The target is a DUF3788 family protein from Bacteroides fragilis.

Target sequence: MEQQVLTNPQLPPTPALLQEVLGDNFVNFNAVMTMLGNYDIISEWNYYKDGKSWLCKALYKKKTILWLSVWNNCFKLSFFFTEKTKVGIESLEISPAIKERFNQQKAAGKLLPLIIDVRDCTLLSDIEQIVEYKMRCK

Starting nanobody, numbered sequentially along the chain: DVQLVESGGGLVQPGGSLRLSCAASESIAGINSLAWYRQGPGEQRELVAVIVISVMKDYADSVKGRFTISRDNAKNMVYLLMSNLRPEDTAVYYCNRKGEGPWGQGTQVTVSS

In silico complex, binder last:
Amino acid sequence: MEQQVLTNPQLPPTPALLQEVLGDNFVNFNAVMTMLGNYDIISEWNYYKDGKSWLCKALYKKKTILWLSVWNNCFKLSFFFTEKTKVGIESLEISPAIKERFNQQKAAGKLLPLIIDVRDCTLLSDIEQIVEYKMRCK
Amino acid sequence: DVQLVESGGGLVQPGGSLRLSCAASESIAGINSLAWYRQGPGEQRELVAVIVISVMKDYADSVKGRFTISRDNAKNMVYLLMSNLRPEDTAVYYCNRKGEGPWGQGTQVTVSS
């Protein structure tokens, strides 16, 4: 069963804790974080009461690029788009499965989440293209 | 097939507060979008508030600043805290993940002096 981890508000994520909870997936986590750093994207860990867990918010200047959540068997990257900005996703040379899940996902409001589950191998090329696209949106 | 059951409605005076609850039959932790809708007499159902992946919240202009959506993944609950209620907020309130059926019975909120 898929469950969020990092649920103790008194225990902020540290590199040691992240290595422990992510296990072998820690190398993929580090690859993503290194790529974000190459784009001058800054990471902030905050505790969110609605999910009762720590999430990482990735920011380029004042713009949120993505959110990262840690689960018992993966970590997830969540990007937000609108009906206006979702059209550019179709032109990216990324996995058709990512596009299909994004297009089939129903959301109640204006915000359309694109979510990538990273379990046992990185989708770094796909993630990077989506990051670059998000940085250009607006 | 997650079932969502609304509760917490009632009769309240203008300026009053209510907290609506939405109980899910299954885990909501993996559900990306959860929302409250409302339907007034003779009107179409309208989006009131949405929470996406437990971080992003958005509201209808008419309730912004007065209503707060929240979720508790551990309890499989979604909430709508309504404050400074107005007669125009009178409606049946529904919780839904897709904005499409199936809909629950809803919970009636009536704001009247």
């Amino acid at each position: 069963m898929e469950q969020q981890v990092l649920t103790n508000p008194q225990l902020p994520p540290t590199p040691a804790l992240l290595q422990e909870v992510l296990g072998d997936n820690f190398v993929n986590f580090n690859a993503v974080m290194t790529m974000l750093g190459n784009y001058d994207i800054i990471s902030e860990w905050n505790y969110y009461k609605d999910g009762k867990s720590w999430l990482c918010k990735a920011l380029y200047k004042k713009k949120t690029i993505l959110w990262l959540s840690v689960w018992n068997n993966c970590f997830k990257l969540s990007f937000f788009f609108t009906e206006k900005t979702k059209v550019g996703i179709e032109s990216l040379e990324i996995s058709p499965a990512i596009k299909e899940r994004f297009n089939q996902q129903k959301a109640a409001g204006k915000l359309l989440p694109l979510i990538i589950d990273v379990r046992d191998c990185t989708l770094l090329s796909d993630i990077e293209q989506i990051v670059e696209y998000k940085m250009r949106c607006k | 097939d997650v079932q969502l059951v609304e509760s917490g409605g009632g009769l309240v005076q203008p300026g009053g507060s209510l907290r609506l609850s939405c109980a899910a039959s299954e885990s909501i932790a993996g559900i990306n979008s959860l929302a409250w809708y409302r339907q007034g007499p003779g009107e179409q159902r309208e989006l009131v508030a949405v929470i996406v992946i437990s971080v992003m919240k958005d509201y209808a202009d008419s309730v912004k600043g007065r209503f707060t959506i929240s979720r508790d993944n551990a309890k499989n609950m979604v909430y709508l805290l309504m404050s400074n209620l107005r007669p125009e907020d009178t409606a049946v309130y529904y919780c839904n993940r897709k904005g499409e059926g199936p809909w629950g019975q809803g919970t009636q909120v009536t704001v009247s002096s």

All structures and binding effects described here come from computation, and none has been measured.

## Mutant 1: positions 55 and 58

Swapping the binder's valine 55 to aspartate and aspartate 58 to isoleucine is predicted to be severely damaging. No reliable complex emerges. In the parent, Val55 of CDR2 rests against the target's Tyr48, Trp67 and Phe80, while Asp58 only grazes target Lys110. Burying a carboxylate among aromatic rings is a plausible cause, although neither swap is tested alone.

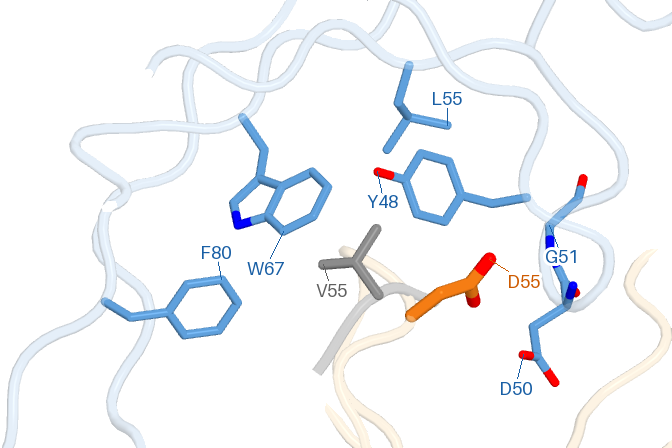
Valine 55 to aspartate, laid onto the parent's pose near Tyr48, Trp67 and Phe80, with the old side chain gray, the new one orange and target residues blue. Here and below, any dashes link polar atoms that lie close in one sampled model; the text counts only contacts that most of the models share.

## Mutant 2: positions 32 and 97

With asparagine 32 to glycine and arginine 97 to phenylalanine, the modelled interface deteriorates sharply, leaving no dependable pose. The parent's Asn32, in CDR1, leans on target Ile115, and its Arg97, in CDR3, brushes target Ala108. Glycine removes a contacting side chain and phenylalanine removes a charge, and either could matter.

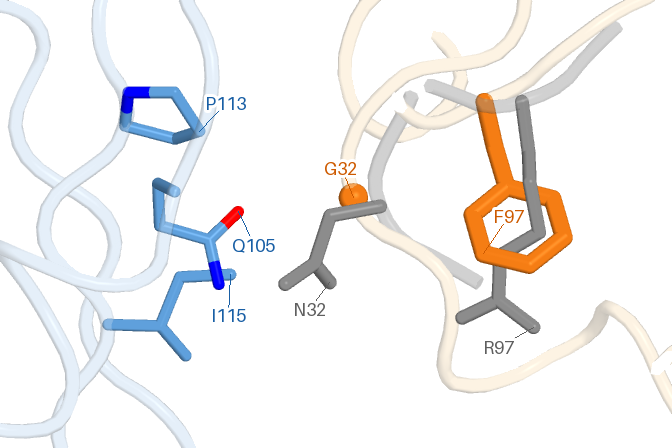
Asparagine 32 to glycine and arginine 97 to phenylalanine, with target Gln105, Pro113 and Ile115.

## Mutant 3: position 98

Lysine 98 to asparagine, in CDR3, is predicted to be highly advantageous. The lysine hardly reaches target Lys106 and Ala107, whereas asparagine hydrogen-bonds to both backbones and sits against target Ala108. A short, neutral amide probably suits this lysine-bearing loop better than another long cation.

The binder's Asp58 also gains a hydrogen bond to the backbone of target Lys110. Binder Leu47 leaves target Ala108, and binder Glu100 loses its salt bridge to target Lys106. This mutant becomes the parent.

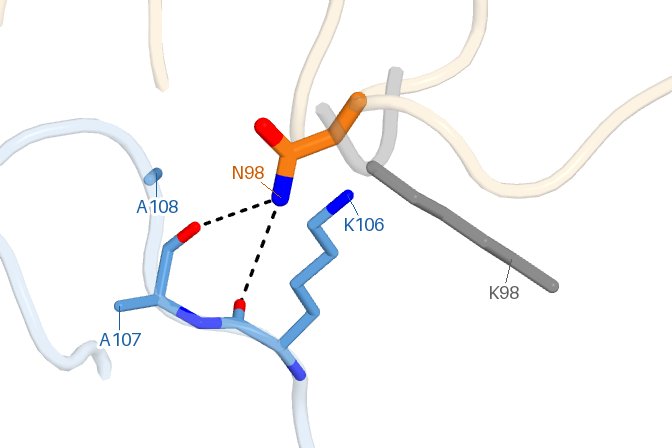
Lysine 98 to asparagine beside target Lys106, Ala107 and Ala108.

## Mutant 4: positions 30 and 58

Glycine 30 to tyrosine with aspartate 58 to lysine is expected to hurt. Like the glycine, Tyr30 only skims target Glu2 and Trp71. Lys58 lies against target Gly109 and Leu111 but lacks the hydrogen bond to the backbone of target Lys110. That loss, along with a positive charge near a target lysine, may explain the decline.

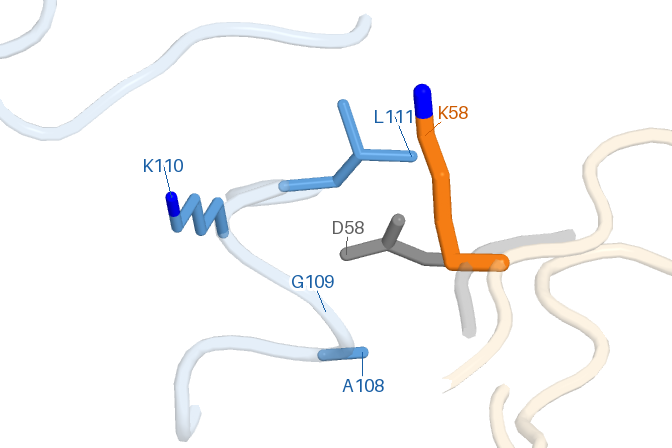
Aspartate 58 to lysine beside target Gly109, Lys110 and Leu111.

## Mutant 5: positions 30 and 33

The modelled interaction gets much weaker with glycine 30 to leucine and serine 33 to arginine. Leu30 makes fuller contact with target Glu2 and Trp71. Where serine just brushed target Ala108, Arg33 presses against it and hydrogen-bonds to the backbone of target Ala107. Binder Asn98, however, loses its hold on this same loop, so the arginine may be displacing a better partner. The return of binder Glu100's salt bridge does not compensate.

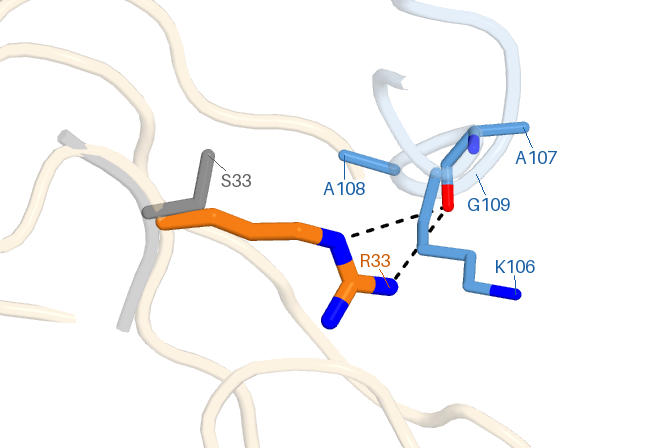
Serine 33 to arginine beside target Lys106, Ala107 and Ala108.

## Mutant 6: positions 32 and 55

Asparagine 32 to leucine plus valine 55 to lysine is predicted to be very harmful. Leu32 keeps the contact with target Ile115. Lys55 still meets target Tyr48 and Trp67 but trades Phe80 for Leu55, and binder Ala29 and Ser54 lose contacts too. Together with mutant 1, this suggests that the aromatic patch accommodates neither charge well.

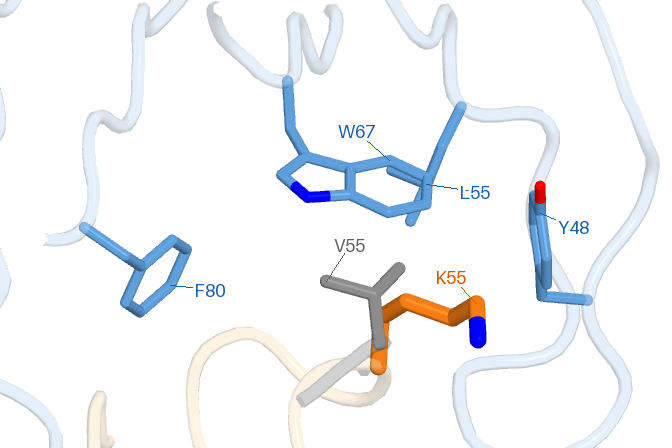
Valine 55 to lysine among target Tyr48, Leu55, Trp67 and Phe80.

## Mutant 7: positions 53, 56 and 99

Combining isoleucine 53 to threonine, methionine 56 to tryptophan and glycine 99 to threonine is expected to hurt badly. The binder cannot be placed with confidence. In the parent, Ile53 contacts target Trp67 and Phe80, Met56 contacts target Phe80 and Leu111, and Gly99 grazes target Lys106. Added polarity at 53 and rigid bulk at 56 could both disturb the hydrophobic fit.

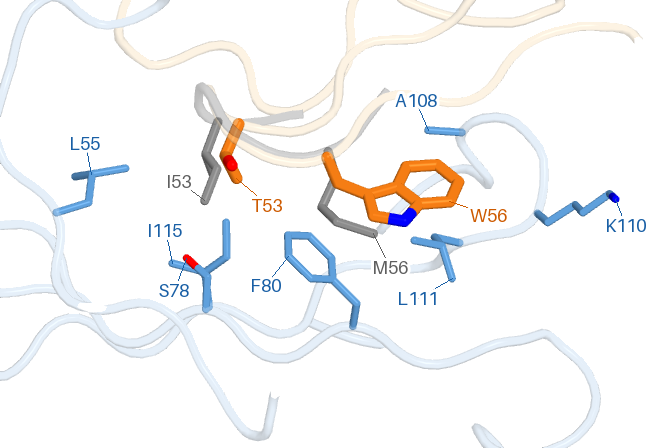
Isoleucine 53 to threonine and methionine 56 to tryptophan near target Phe80 and Leu111.

## Mutant 8: positions 51, 52 and 58

Isoleucine 51 to leucine, valine 52 to isoleucine and aspartate 58 to glycine are together predicted to be very damaging. No trustworthy pose remains. The parent's Ile51 touches target Asp50, and its Val52 touches target Phe80 and Pro113. Even conservative swaps may crowd such sites, while glycine removes the side chain that bonds to the backbone of target Lys110.

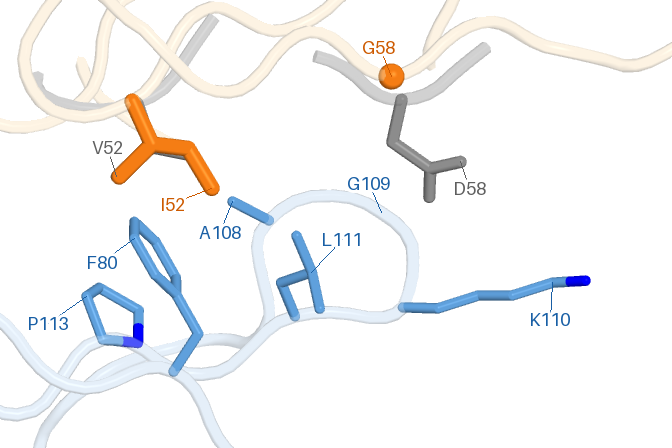
Valine 52 to isoleucine and aspartate 58 to glycine near target Phe80, Lys110 and Pro113.

## Mutant 9: positions 33 and 58

The modelled interface deteriorates with serine 33 to threonine and aspartate 58 to asparagine. Thr33, like serine, scarcely meets target Ala108. Asn58 preserves the hydrogen bond to the backbone of target Lys110 but loses contact with target Leu111. Aspartate's charge may therefore matter beside the lysine, though the threonine's share is unknown.

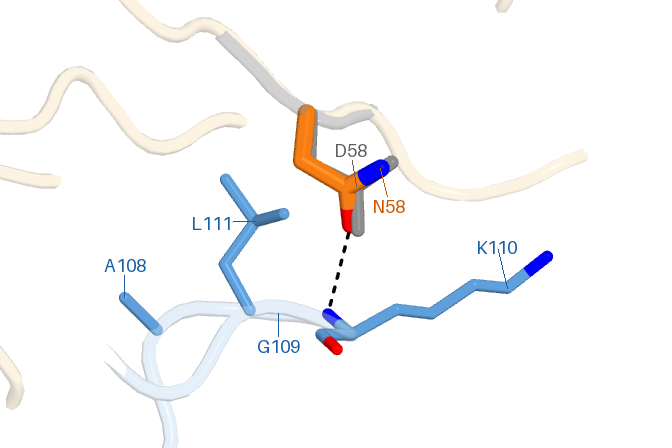
Aspartate 58 to asparagine beside target Lys110 and Leu111.

## Mutant 10: position 51

Isoleucine 51 to histidine is predicted to be harmful. Histidine keeps the contact with target Asp50 and adds a hydrogen bond to it. Binder Asn73 gains a backbone bond to Asp50, and binder Asp61 a salt bridge to target Lys110. However, binder Arg71 loses its backbone bond to Asp50, and binder Ala29 and Ser54 lose contacts. The new bonds seem to come at the expense of the surrounding fit.

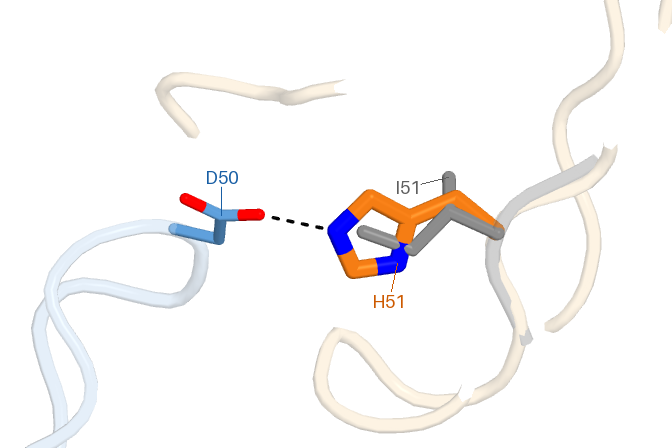
Isoleucine 51 to histidine beside target Asp50.

## Mutant 11: positions 29 and 32

With alanine 29 to tyrosine and asparagine 32 to isoleucine, both in CDR1, the modelled interface improves. Ala29 touched target Trp71. Tyr29 instead lies against target Gln3, Thr7 and Lys52, hydrogen-bonds to the Lys52 backbone, and pairs its own backbone with that of target Gln4. Ile32 retains target Ile115 and adds Trp71 and Lys76.

Tyrosine's ring and hydroxyl appear suited to the polar edge, and isoleucine to the greasier strand surface, but their contributions cannot be separated. Binder Asn98 loses its bond to target Lys106, while binder Asp61 gains a salt bridge to target Lys110. Both swaps enter the new parent.

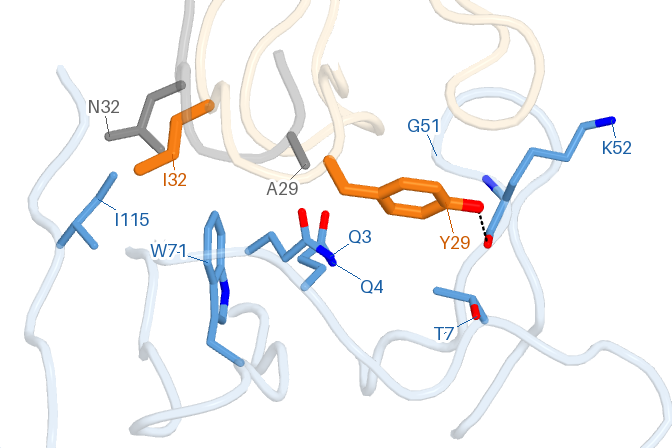
Alanine 29 to tyrosine and asparagine 32 to isoleucine, with target Gln3, Gln4, Thr7, Lys52, Trp71 and Ile115.

## Mutant 12: positions 30, 53 and 58

Glycine 30 to aspartate, isoleucine 53 to valine and aspartate 58 to glutamate are expected to hurt greatly. The predicted pose becomes unreliable. The parent's Gly30 lies near target Glu2, which could repel an aspartate, and valine shortens a side chain touching target Trp67, Ser78 and Phe80. Asp58 now forms both a hydrogen bond and a salt bridge with target Lys110, a geometry the longer glutamate might miss.

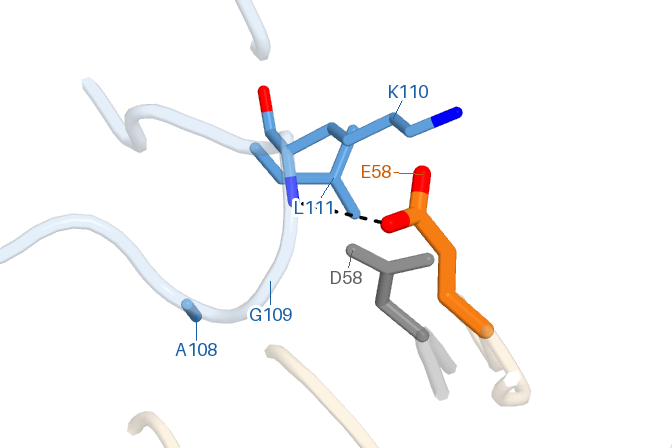
Aspartate 58 to glutamate beside target Lys110 and Leu111.

## Mutant 13: position 53

Isoleucine 53 to leucine makes the modelled interaction weaker. Leucine keeps target Trp67 and Phe80 but loses Ser78. Binder Ser54 regains contact with target Asp50, while binder Arg71 loses its backbone bond to it. With these neighbors, moving the side chain's branch point seems to unsettle the fit.

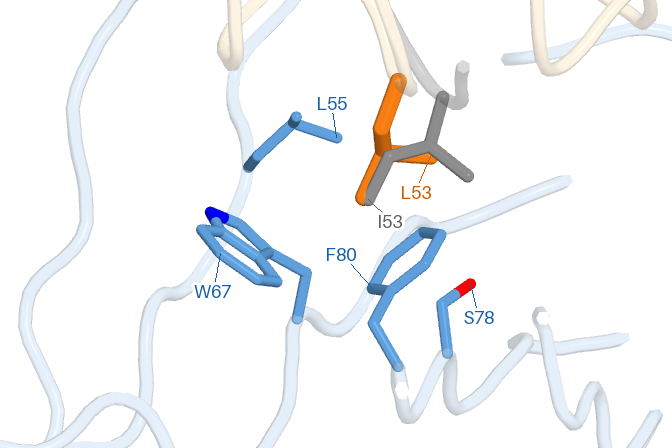
Isoleucine 53 to leucine among target Trp67, Ser78 and Phe80.

## Mutant 14: positions 33, 53 and 54

Serine 33 to threonine, isoleucine 53 to leucine and serine 54 to glycine are together predicted to be helpful. Leu53 leaves target Trp67, Ser78 and Phe80 for target Leu55. Thr33 grazes target Ala108, where serine had no steady contact, and Gly54, like its predecessor, only skims target Asp50 and Gly51.

Because leucine alone is unfavorable, the gain needs at least one companion swap. Glycine may let CDR2 bend to seat the leucine differently, but the contacts do not settle this. All three swaps carry forward.

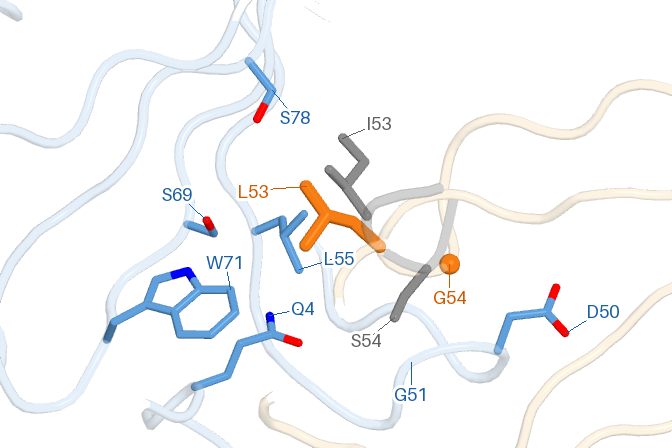
Isoleucine 53 to leucine and serine 54 to glycine near target Asp50, Gly51, Leu55 and Ser78.

## Mutant 15: positions 54, 56 and 58

Glycine 54 to aspartate, methionine 56 to glutamate and aspartate 58 to phenylalanine are predicted to be severely damaging. No credible complex forms in the model. On the parent's pose, Asp54 would approach target Asp50, and Glu56 would bring charge to methionine's site against target Trp67, Phe80 and Leu111. Phe58 could not supply the salt bridge to target Lys110. Any of these could contribute.

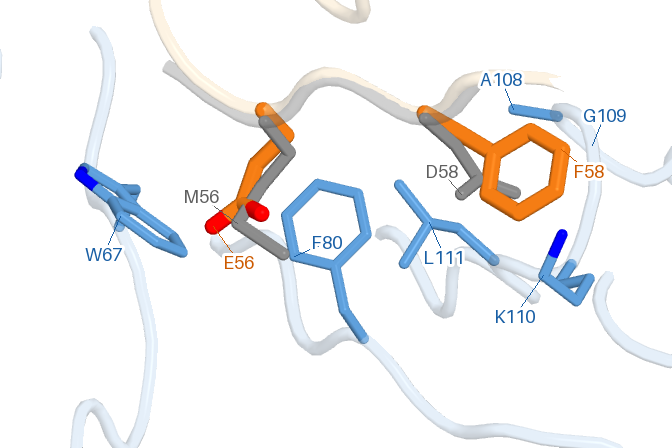
Methionine 56 to glutamate and aspartate 58 to phenylalanine, laid onto the parent's pose near target Trp67, Phe80, Lys110 and Leu111.

## Mutant 16: positions 29, 32 and 56

After tyrosine 29 to glutamate, isoleucine 32 to asparagine and methionine 56 to glutamate, the modelled interface deteriorates greatly. Glu29 merely brushes target Gly51 and Lys52, giving up tyrosine's hydrogen bonds, and Asn32 no longer holds target Trp71 or Ile115. Glu56 hydrogen-bonds to target Trp67 and keeps Phe80 but loses Leu111. The new polar contact apparently cannot repay so much lost packing.

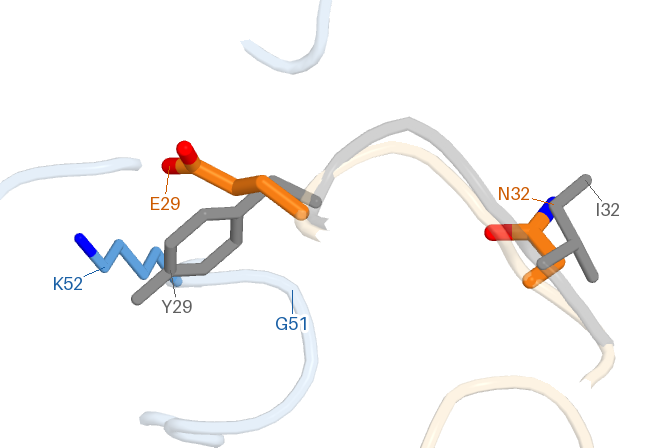
Tyrosine 29 to glutamate and isoleucine 32 to asparagine, with the parent laid onto the new pose near target Gly51 and Lys52.

## Mutant 17: positions 32, 51 and 98

Isoleucine 32 to leucine, isoleucine 51 to leucine and asparagine 98 to glycine are expected to be very harmful. The binder's placement becomes uncertain. The leucines reshape side chains that meet target Trp71 and Ile115 (position 32) and Asp50 (position 51). Glycine removes the amide bonded to the backbone of target Ala107, a likely cost given mutant 3.

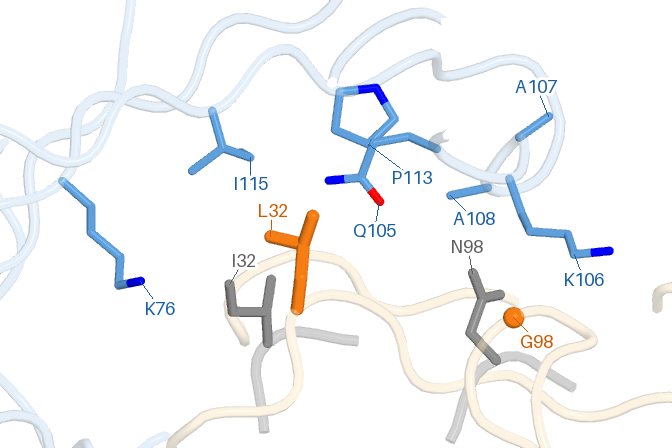
Isoleucine 32 to leucine and asparagine 98 to glycine near target Lys76, Ala107 and Ile115.

## Mutant 18: positions 29, 53 and 98

The modelled interaction gets far weaker with tyrosine 29 to glutamate, leucine 53 to glycine and asparagine 98 to aspartate. No convincing pose is found. The swaps remove the ring lying against target Gln3, Thr7 and Lys52, the side chain touching target Leu55, and the amide bonded to target Ala107. Aspartate cannot normally donate such a hydrogen bond, though the blame may be shared.

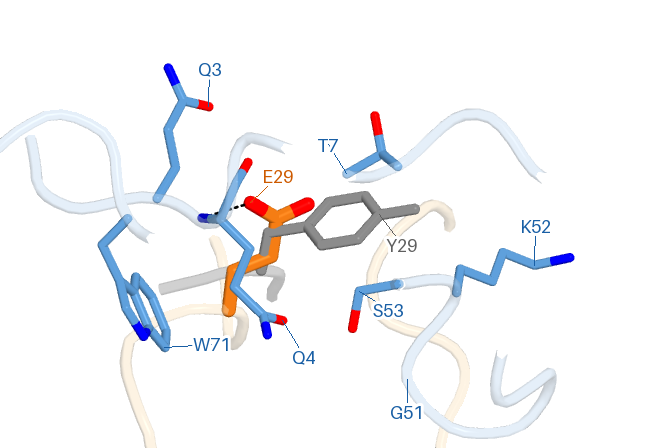
Tyrosine 29 to glutamate near target Gln3, Gln4, Thr7 and Lys52.

## What the target wants

Mutant 14 is the best design overall, with a confidently modelled interface and much better predicted binding than the start. It carries Tyr29, Ile32, Thr33, Leu53, Gly54 and Asn98.

Final sequence: DVQLVESGGGLVQPGGSLRLSCAASESIYGIITLAWYRQGPGEQRELVAVIVLGVMKDYADSVKGRFTISRDNAKNMVYLLMSNLRPEDTAVYYCNRNGEGPWGQGTQVTVSS

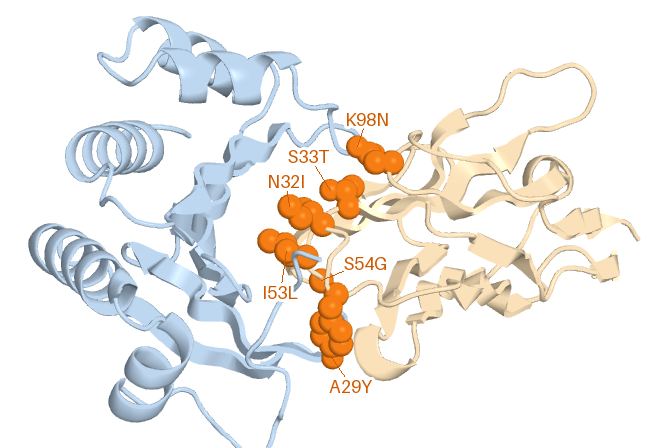
The final complex, with the target pale blue, the binder pale orange and side chains that differ from the start as orange spheres.

The predictions favor a hydrophobic CDR2, with binder Val52, Leu53, Val55 and Met56 covering target Tyr48, Leu55, Trp67, Phe80 and Leu111. Leucine at 53 is favored only in the company of Gly54 and Thr33. In CDR1, they favor Tyr29 against the target's N-terminal segment and Lys52, paired with Ile32 against target Trp71 and Ile115.

Around this core, the models prefer short polar side chains: binder Asn98 for the backbone of target Ala107, and binder Asp58 for target Lys110. Binder Ile51, Lys57 and Arg71 hold target Asp50, and binder Asp72 pairs with target Lys52.

The predictions argue against charge at binder positions 55 and 56, replacing Asp58 or Gly30, and arginine at 33, although this evidence comes from combined swaps. They also disfavor histidine at 51, where a new hydrogen bond comes with the loss of established contacts.